Designing a nanobody against a DUF4375 domain-containing protein

The target is a DUF4375 domain-containing protein from a Rhodobiaceae bacterium: MNKNMPACEQDPEKFKYLIQVIKDLLVTQIILTKKSGGQLLNEGEFINTLPKKKFIYGYLTGFITCFLQITIFNDTVSINKALLSFFHGFYGKKQAITIISNTQKYYKEGKLYKEGFETGYNESKELQEGPEDTLITGLAKYLESIEKK

The starting nanobody, numbered sequentially rather than by an antibody scheme, is: EVQLVESGGGLVQAGDSLRLSCTASGRDSPNFTTAWFRQAPGKEREFVSVINRVNDKTDYADSVRGRFSISADSAKNTVYLQMNSLKPEDTAVYYCAVLTRYRRGPGDRESRYDHWGQGTQVTVSS

Here is the predicted structure of the unmutated complex.
Amino acid sequence: MNKNMPACEQDPEKFKYLIQVIKDLLVTQIILTKKSGGQLLNEGEFINTLPKKKFIYGYLTGFITCFLQITIFNDTVSINKALLSFFHGFYGKKQAITIISNTQKYYKEGKLYKEGFETGYNESKELQEGPEDTLITGLAKYLESIEKK
Amino acid sequence: EVQLVESGGGLVQAGDSLRLSCTASGRDSPNFTTAWFRQAPGKEREFVSVINRVNDKTDYADSVRGRFSISADSAKNTVYLQMNSLKPEDTAVYYCAVLTRYRRGPGDRESRYDHWGQGTQVTVSS
């Protein structure tokens, strides 16, 4: 047994399951912002579904990281695999690699990236530790704010 | 809408084992918390066991702790209740219940769950 194997390789079916949980939570927010005049998202067609905004990059990174940190998939490889999967799904492979490679730079230079990260991280933490009826709305509210402009 | 199907019930003798299954269908999204409840004739429905599908934490009613074990198979979207060392007092209709929105809360309360199965009969003869 390889004791150094990442959790996502040790239990790939549970990892896939948790990816679907995260996807449901994120996609629900996106769909809610598309009610009048919007388009429904197909699960298999996420490319170009989100604007290229540093708040969103931060939000996704913070939410996904915190969510997995409370599970067995709290190792760096498993978290990075999840991040790549979601950024690839929303932005395509080349852009996903660019965003992930620049995370530290974005955090230091971009107020919006940091704000998004803290919003996503805290909302995921609230789902784990907050009231039973906690709602996550940070992505949806941001998307609404930029659509009206 | 999610649909729940319990299976695996039946008539067994005291000391036997049974494994109940609860399979969810009708949506692709996973269920976040799955619990088993049971109702014996003339009694109120009572909590048996719960599994949190995100972090795999489990809990049990005192009357079944050490004899029953709850588990999940995410690939099949199924939750199992392994019932060992069955006693006549375990005779009941067993129901699975799910929470389809991720939130924290006490797993032993009926009001937490938003979807319920039809139930499967377990009868344990002496």

All structures and outcomes here are computed predictions, and none has been checked by measurement.

The first design makes the edit V54->Q in the binder's CDR2, and the predicted change in binding is a decrease. A small hydrophobic side chain becomes a longer, polar one, but neither version docks convincingly, so there are no contacts to explain the loss. The starting sequence remains the template, meaning the best design so far, on which the next edits are made.

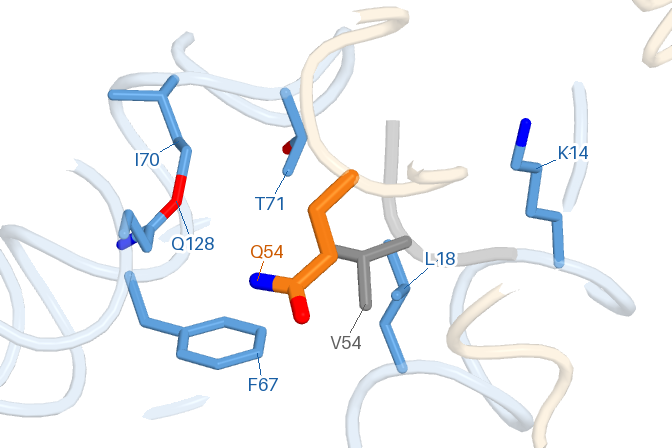
V54->Q near target K14, L18 and F67, with the old side chain in gray, the new one in orange and target residues in blue. Here and below, any dashes link polar atoms that lie close in one sampled model; a bond that most other predictions lack is treated as absent in the text.

Next come R53->S in CDR2 and Y102->F in CDR3, and here the pair lowers predicted binding. One edit removes a positive charge and the other a hydroxyl. With the binder's placement still uncertain, we cannot trace the loss to either, and both are dropped.

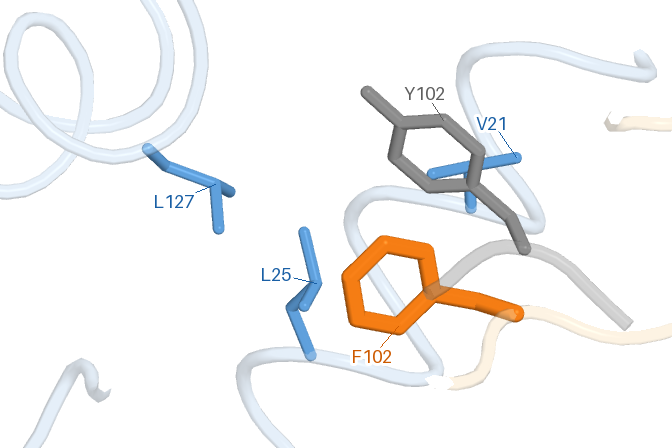
Y102->F near target V21, L25 and L127, with the old binder laid onto the new pose.

The third design combines F32->Y in CDR1 with R53->W, and the calculations indicate that this favors complex formation. The binder now takes up a definite position against a helical part of the target. Its Y32 rests on target V21, while its W53 lies against target Y17 and makes a backbone hydrogen bond to target K14. Covering these largely nonpolar side chains with aromatic rings plausibly helps, though the edits cannot be credited separately. Both enter the template.

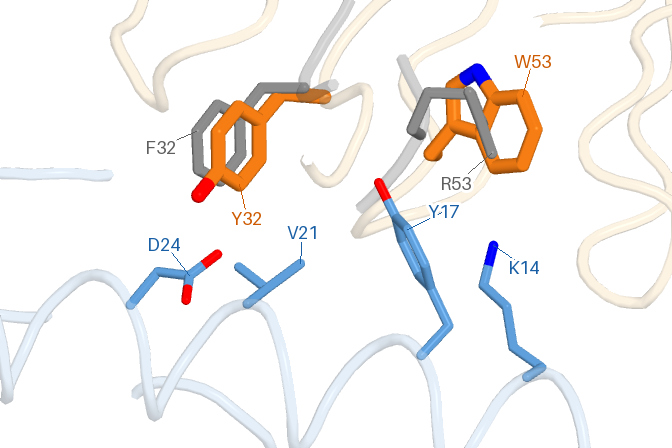
R53->W and F32->Y with target K14, Y17, V21 and D24.

Following N31->I in CDR1, the modelled complex is more stable. Asparagine and isoleucine both make a backbone hydrogen bond to target Y17, so the contacts do not account for the gain. Perhaps the branched side chain steadies the loop. I31 is carried forward.

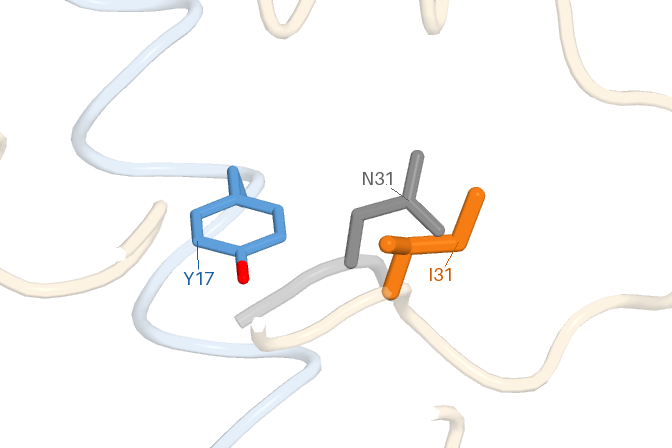
N31->I beside target Y17.

Per the model, I31->N together with Y32->G probably lowers affinity a great deal. In the template, binder I31 has its backbone bond to target Y17, and binder Y32 both covers target V21 and hydrogen-bonds to target D24. The variant no longer settles into a reliable position. Since it differs from the third design only by the glycine, the likely cause is the loss of the tyrosine's ring and hydroxyl, perhaps compounded by a floppier loop. The template stands.

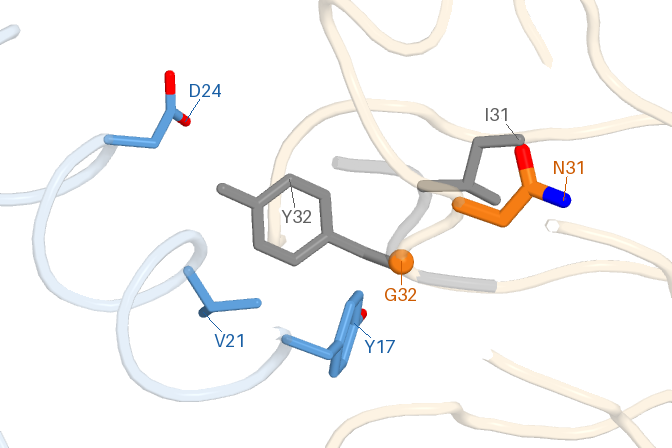
I31->N and Y32->G, laid onto the earlier design's pose, with target Y17, V21 and D24.

The computed verdict on W53->L is improved binding. Leucine keeps both the backbone bond to target K14 and the packing against target Y17, so a large ring seems unnecessary here. Elsewhere, binder framework residue S74 meets target E13, while binder P30 leaves target Q20. The smaller side chain may let the nanobody seat itself a little differently. L53 joins the template.

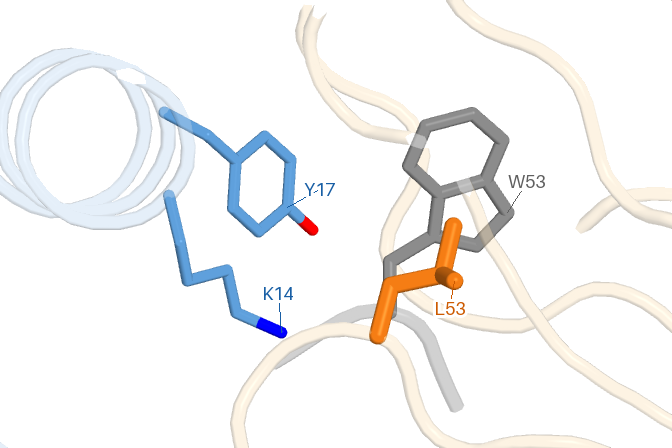
W53->L with target K14 and Y17.

For V54->I combined with R104->H in CDR3, the predicted change in binding is a large decrease. Binder I54 keeps valine's contacts with target L18 and F67 and adds V21. Binder R104 hydrogen-bonds to the backbone of target Q128, E129 and G130, where a helix runs into a loop. Histidine touches target Q128, G130 and E132 but keeps only the bond to G130, and binder S74 parts from target E13. The lost hydrogen bonds are a plausible cause, although this design alone cannot separate the edits. Neither is kept.

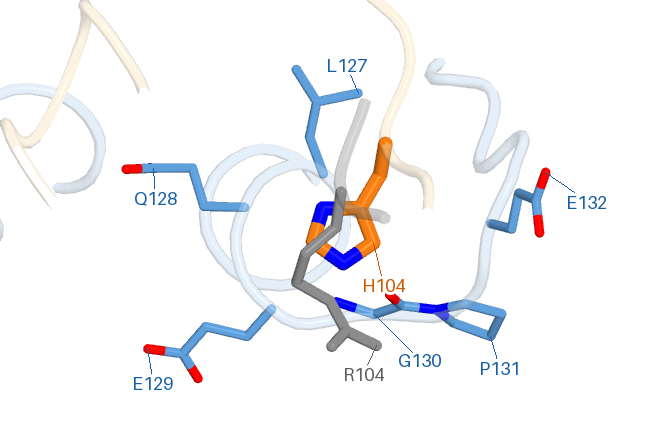
R104->H beside the target stretch from L127 to E132.

The next design makes V54->I alone, and here predicted binding holds about steady. The extra methyl group again extends the contact from target L18 and F67 to V21, with no evident benefit. This hydrophobic patch appears to accept either side chain, which points to H104 as the main liability in the previous design. The template keeps V54.

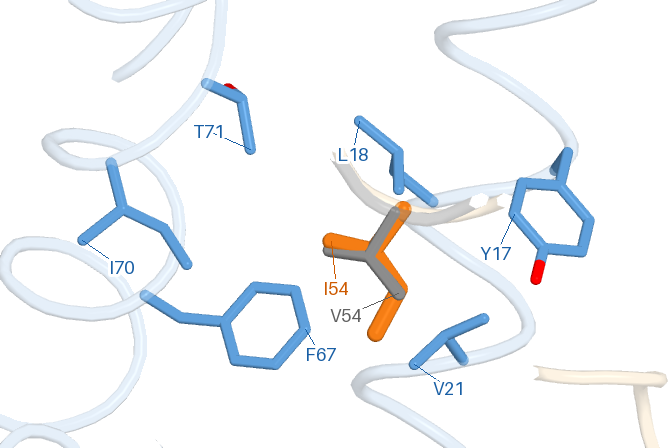
V54->I among target Y17, L18, V21 and F67.

The calculations indicate that P30->V in CDR1 is roughly neutral toward complex formation. Proline sits against target V21 and D24, and valine does the same while also reaching Q20. Brushing a flexible polar side chain probably adds little, and P30 stays.

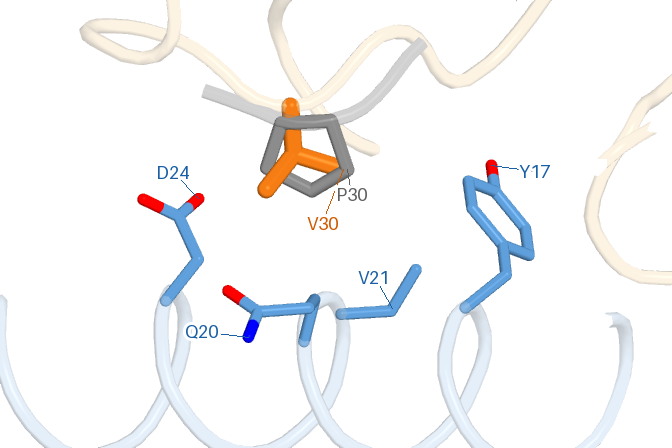
P30->V with target Y17, Q20, V21 and D24.

Following S29->F in CDR1 and G105->S in CDR3, the modelled complex is far less stable. Binder S29 only grazes target D24, whereas phenylalanine presses against it. Binder G105 skims target E132, whereas serine finds no lasting partner. Binder P30 gains packing with target Y17 and Q20, and binder R109 forms a salt bridge with target E132, but binder R104 loses its hold on target Q128 and binder S74 loses target E13. A nonpolar ring against a carboxylate could be costly, as could reshaping CDR3 by replacing its glycine. We cannot tell which matters more, and both edits are discarded.

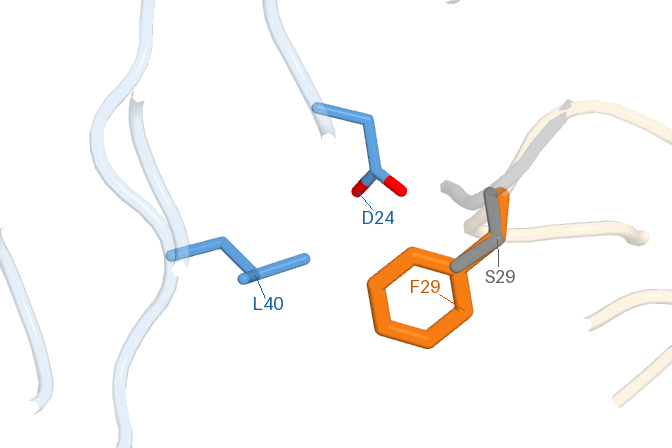
S29->F with target D24 and L40.

According to the model, R104->K probably lowers affinity. Lysine still leans on target Q128, but it loses the packing with E129 and the hydrogen bonds to the backbone of Q128, E129 and G130. Positive charge alone therefore seems insufficient. Arginine's flat guanidinium group can donate to several carbonyls at once, which suits the exposed end of a helix. The template retains R104.

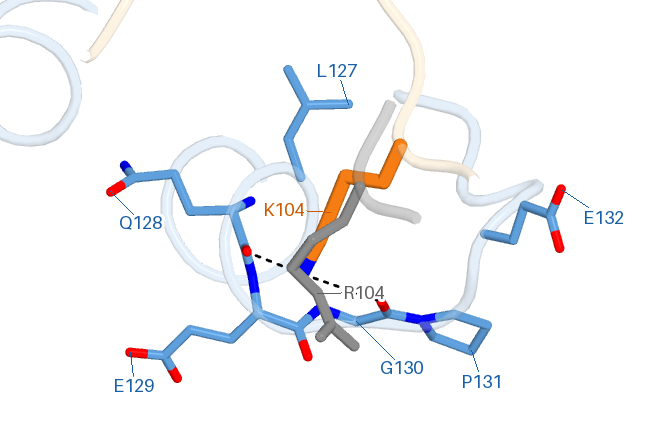
R104->K beside target Q128, E129, G130 and their neighbours.

The computed verdict on N52->E with V54->I, both in CDR2, is improved binding. Neither residue at binder position 52 stays in touch with the target, and I54 adds target V21 as before. The other changes are in CDR3, where binder Y102 gains a hydrogen bond to the backbone of target L127, and binder R104 gains bonds to the backbone of target L127 and P131 while letting go of E129. Because V54->I alone is about neutral, E52 seems to contribute indirectly, either by itself or in concert with I54. Both edits go into the template.

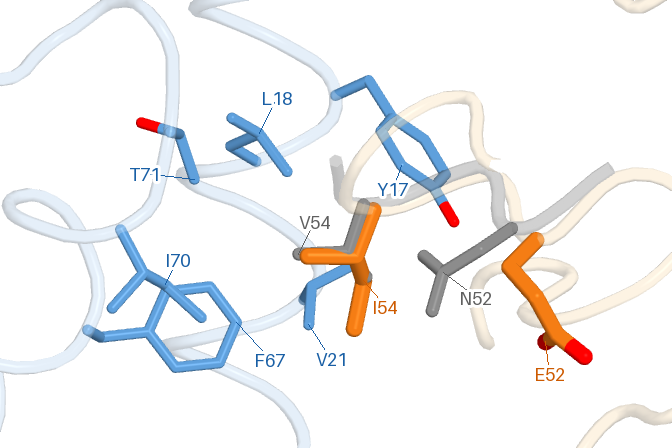
V54->I and N52->E, with target Y17, L18, V21 and F67.

For R104->H alone on this template, the predicted change in binding is a decrease. Arginine bonds to the backbone of target L127, G130 and P131 and lies along Q128 and E132. Histidine keeps only the bond to P131 and the contact with E132, presumably because it is too short, and has too few donors, to span the site. R104 stays.

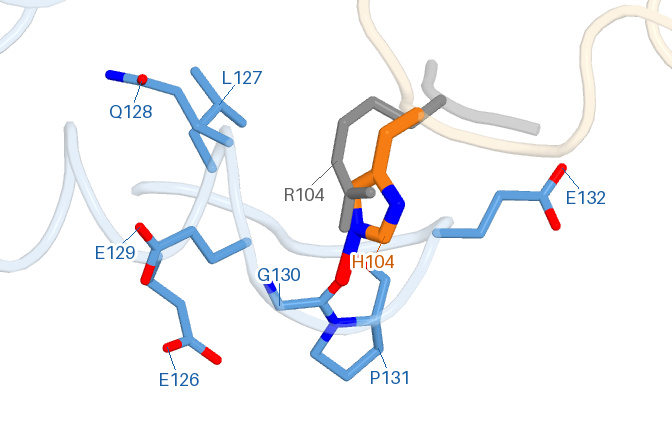
R104->H beside the target stretch from E126 to E132.

Next is G105->T, which lowers predicted binding sharply. Threonine packs against target E132, which glycine hardly reaches, so no lost contact explains the result. The CDR3 loop may need a backbone conformation, or a close approach to the target, that glycine allows best. That would also fit the earlier design carrying S105, although it had a second edit. The template keeps G105.

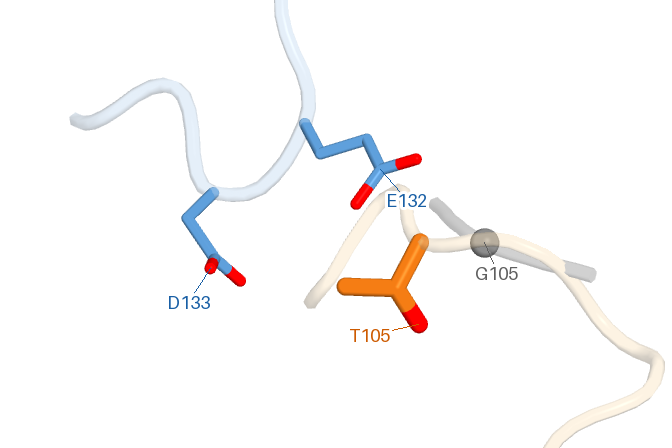
G105->T with target E132 and D133.

Per the model, I54->V with D56->Y in CDR2 probably causes a large drop in affinity. Valine holds on to target V21 and F67 but loses L18. Binder D56 forms a salt bridge with target K14, and tyrosine merely lies against that lysine. Losing the charge pair seems the likelier cause, given how alike valine and isoleucine are in the earlier comparison, but that comparison lacks E52 and the tyrosine is never tested alone. Neither edit is adopted.

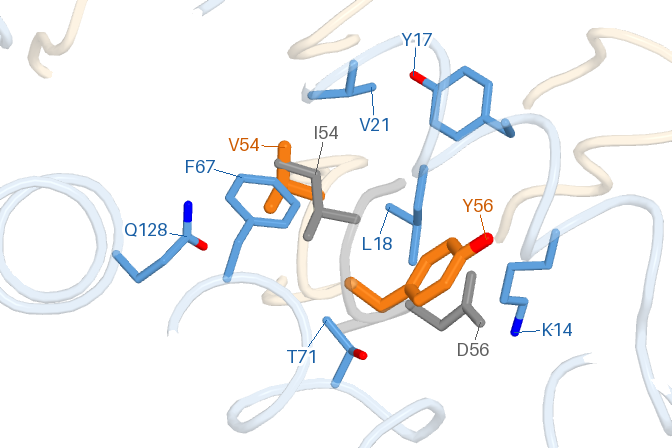
I54->V and D56->Y with target K14, L18, V21 and F67.

The best design overall is the twelfth, which differs from the start by N31->I, F32->Y, N52->E, R53->L and V54->I. It is predicted to bind far better than the starting nanobody, with moderate confidence in the modelled interface.

Its sequence is: EVQLVESGGGLVQAGDSLRLSCTASGRDSPIYTTAWFRQAPGKEREFVSVIELINDKTDYADSVRGRFSISADSAKNTVYLQMNSLKPEDTAVYYCAVLTRYRRGPGDRESRYDHWGQGTQVTVSS

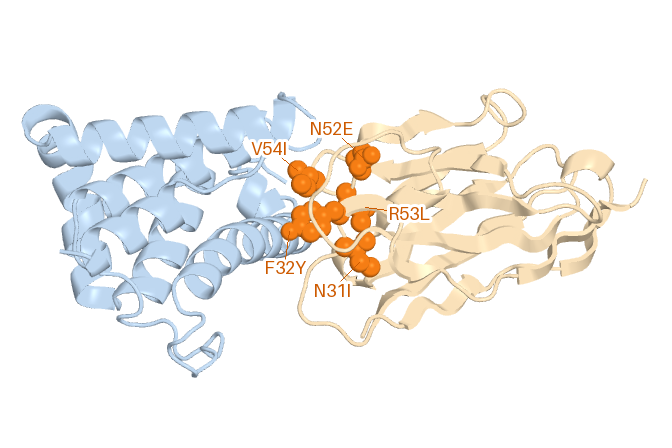
The whole final complex, with the target in pale blue, the binder in pale orange and side chains that differ from the start as orange spheres.

Against this target, the predictions favor a binder that covers the hydrophobic helical surface around target Y17, L18, V21 and F67 and meets the charges at its edges. In CDR1, that means tyrosine at 32, lying on target V21 and bonding to target D24, with isoleucine at 31 and either proline or valine at 30. In CDR2, it means leucine at 53 against target Y17, a branched hydrophobic residue at 54 and, probably, aspartate at 56 to pair with target K14. Glutamate at 52 is favored alongside I54, though it makes no steady contact, and framework S74 and A75 rest on target E13.

In CDR3, the predictions favor arginine at 104, bonding to the target backbone between L127 and P131, with glycine beside it at 105 and tyrosine at 102 against target L25 and L127. They disfavor lysine or histidine at 104, threonine at 105, glycine at 32 and glutamine at 54. Less certainly, because these come in paired edits, they also disfavor serine at 105, phenylalanine at 29 and tyrosine at 56. Extra contact alone is a poor guide here, since several edits touch more of the target without improving predicted binding.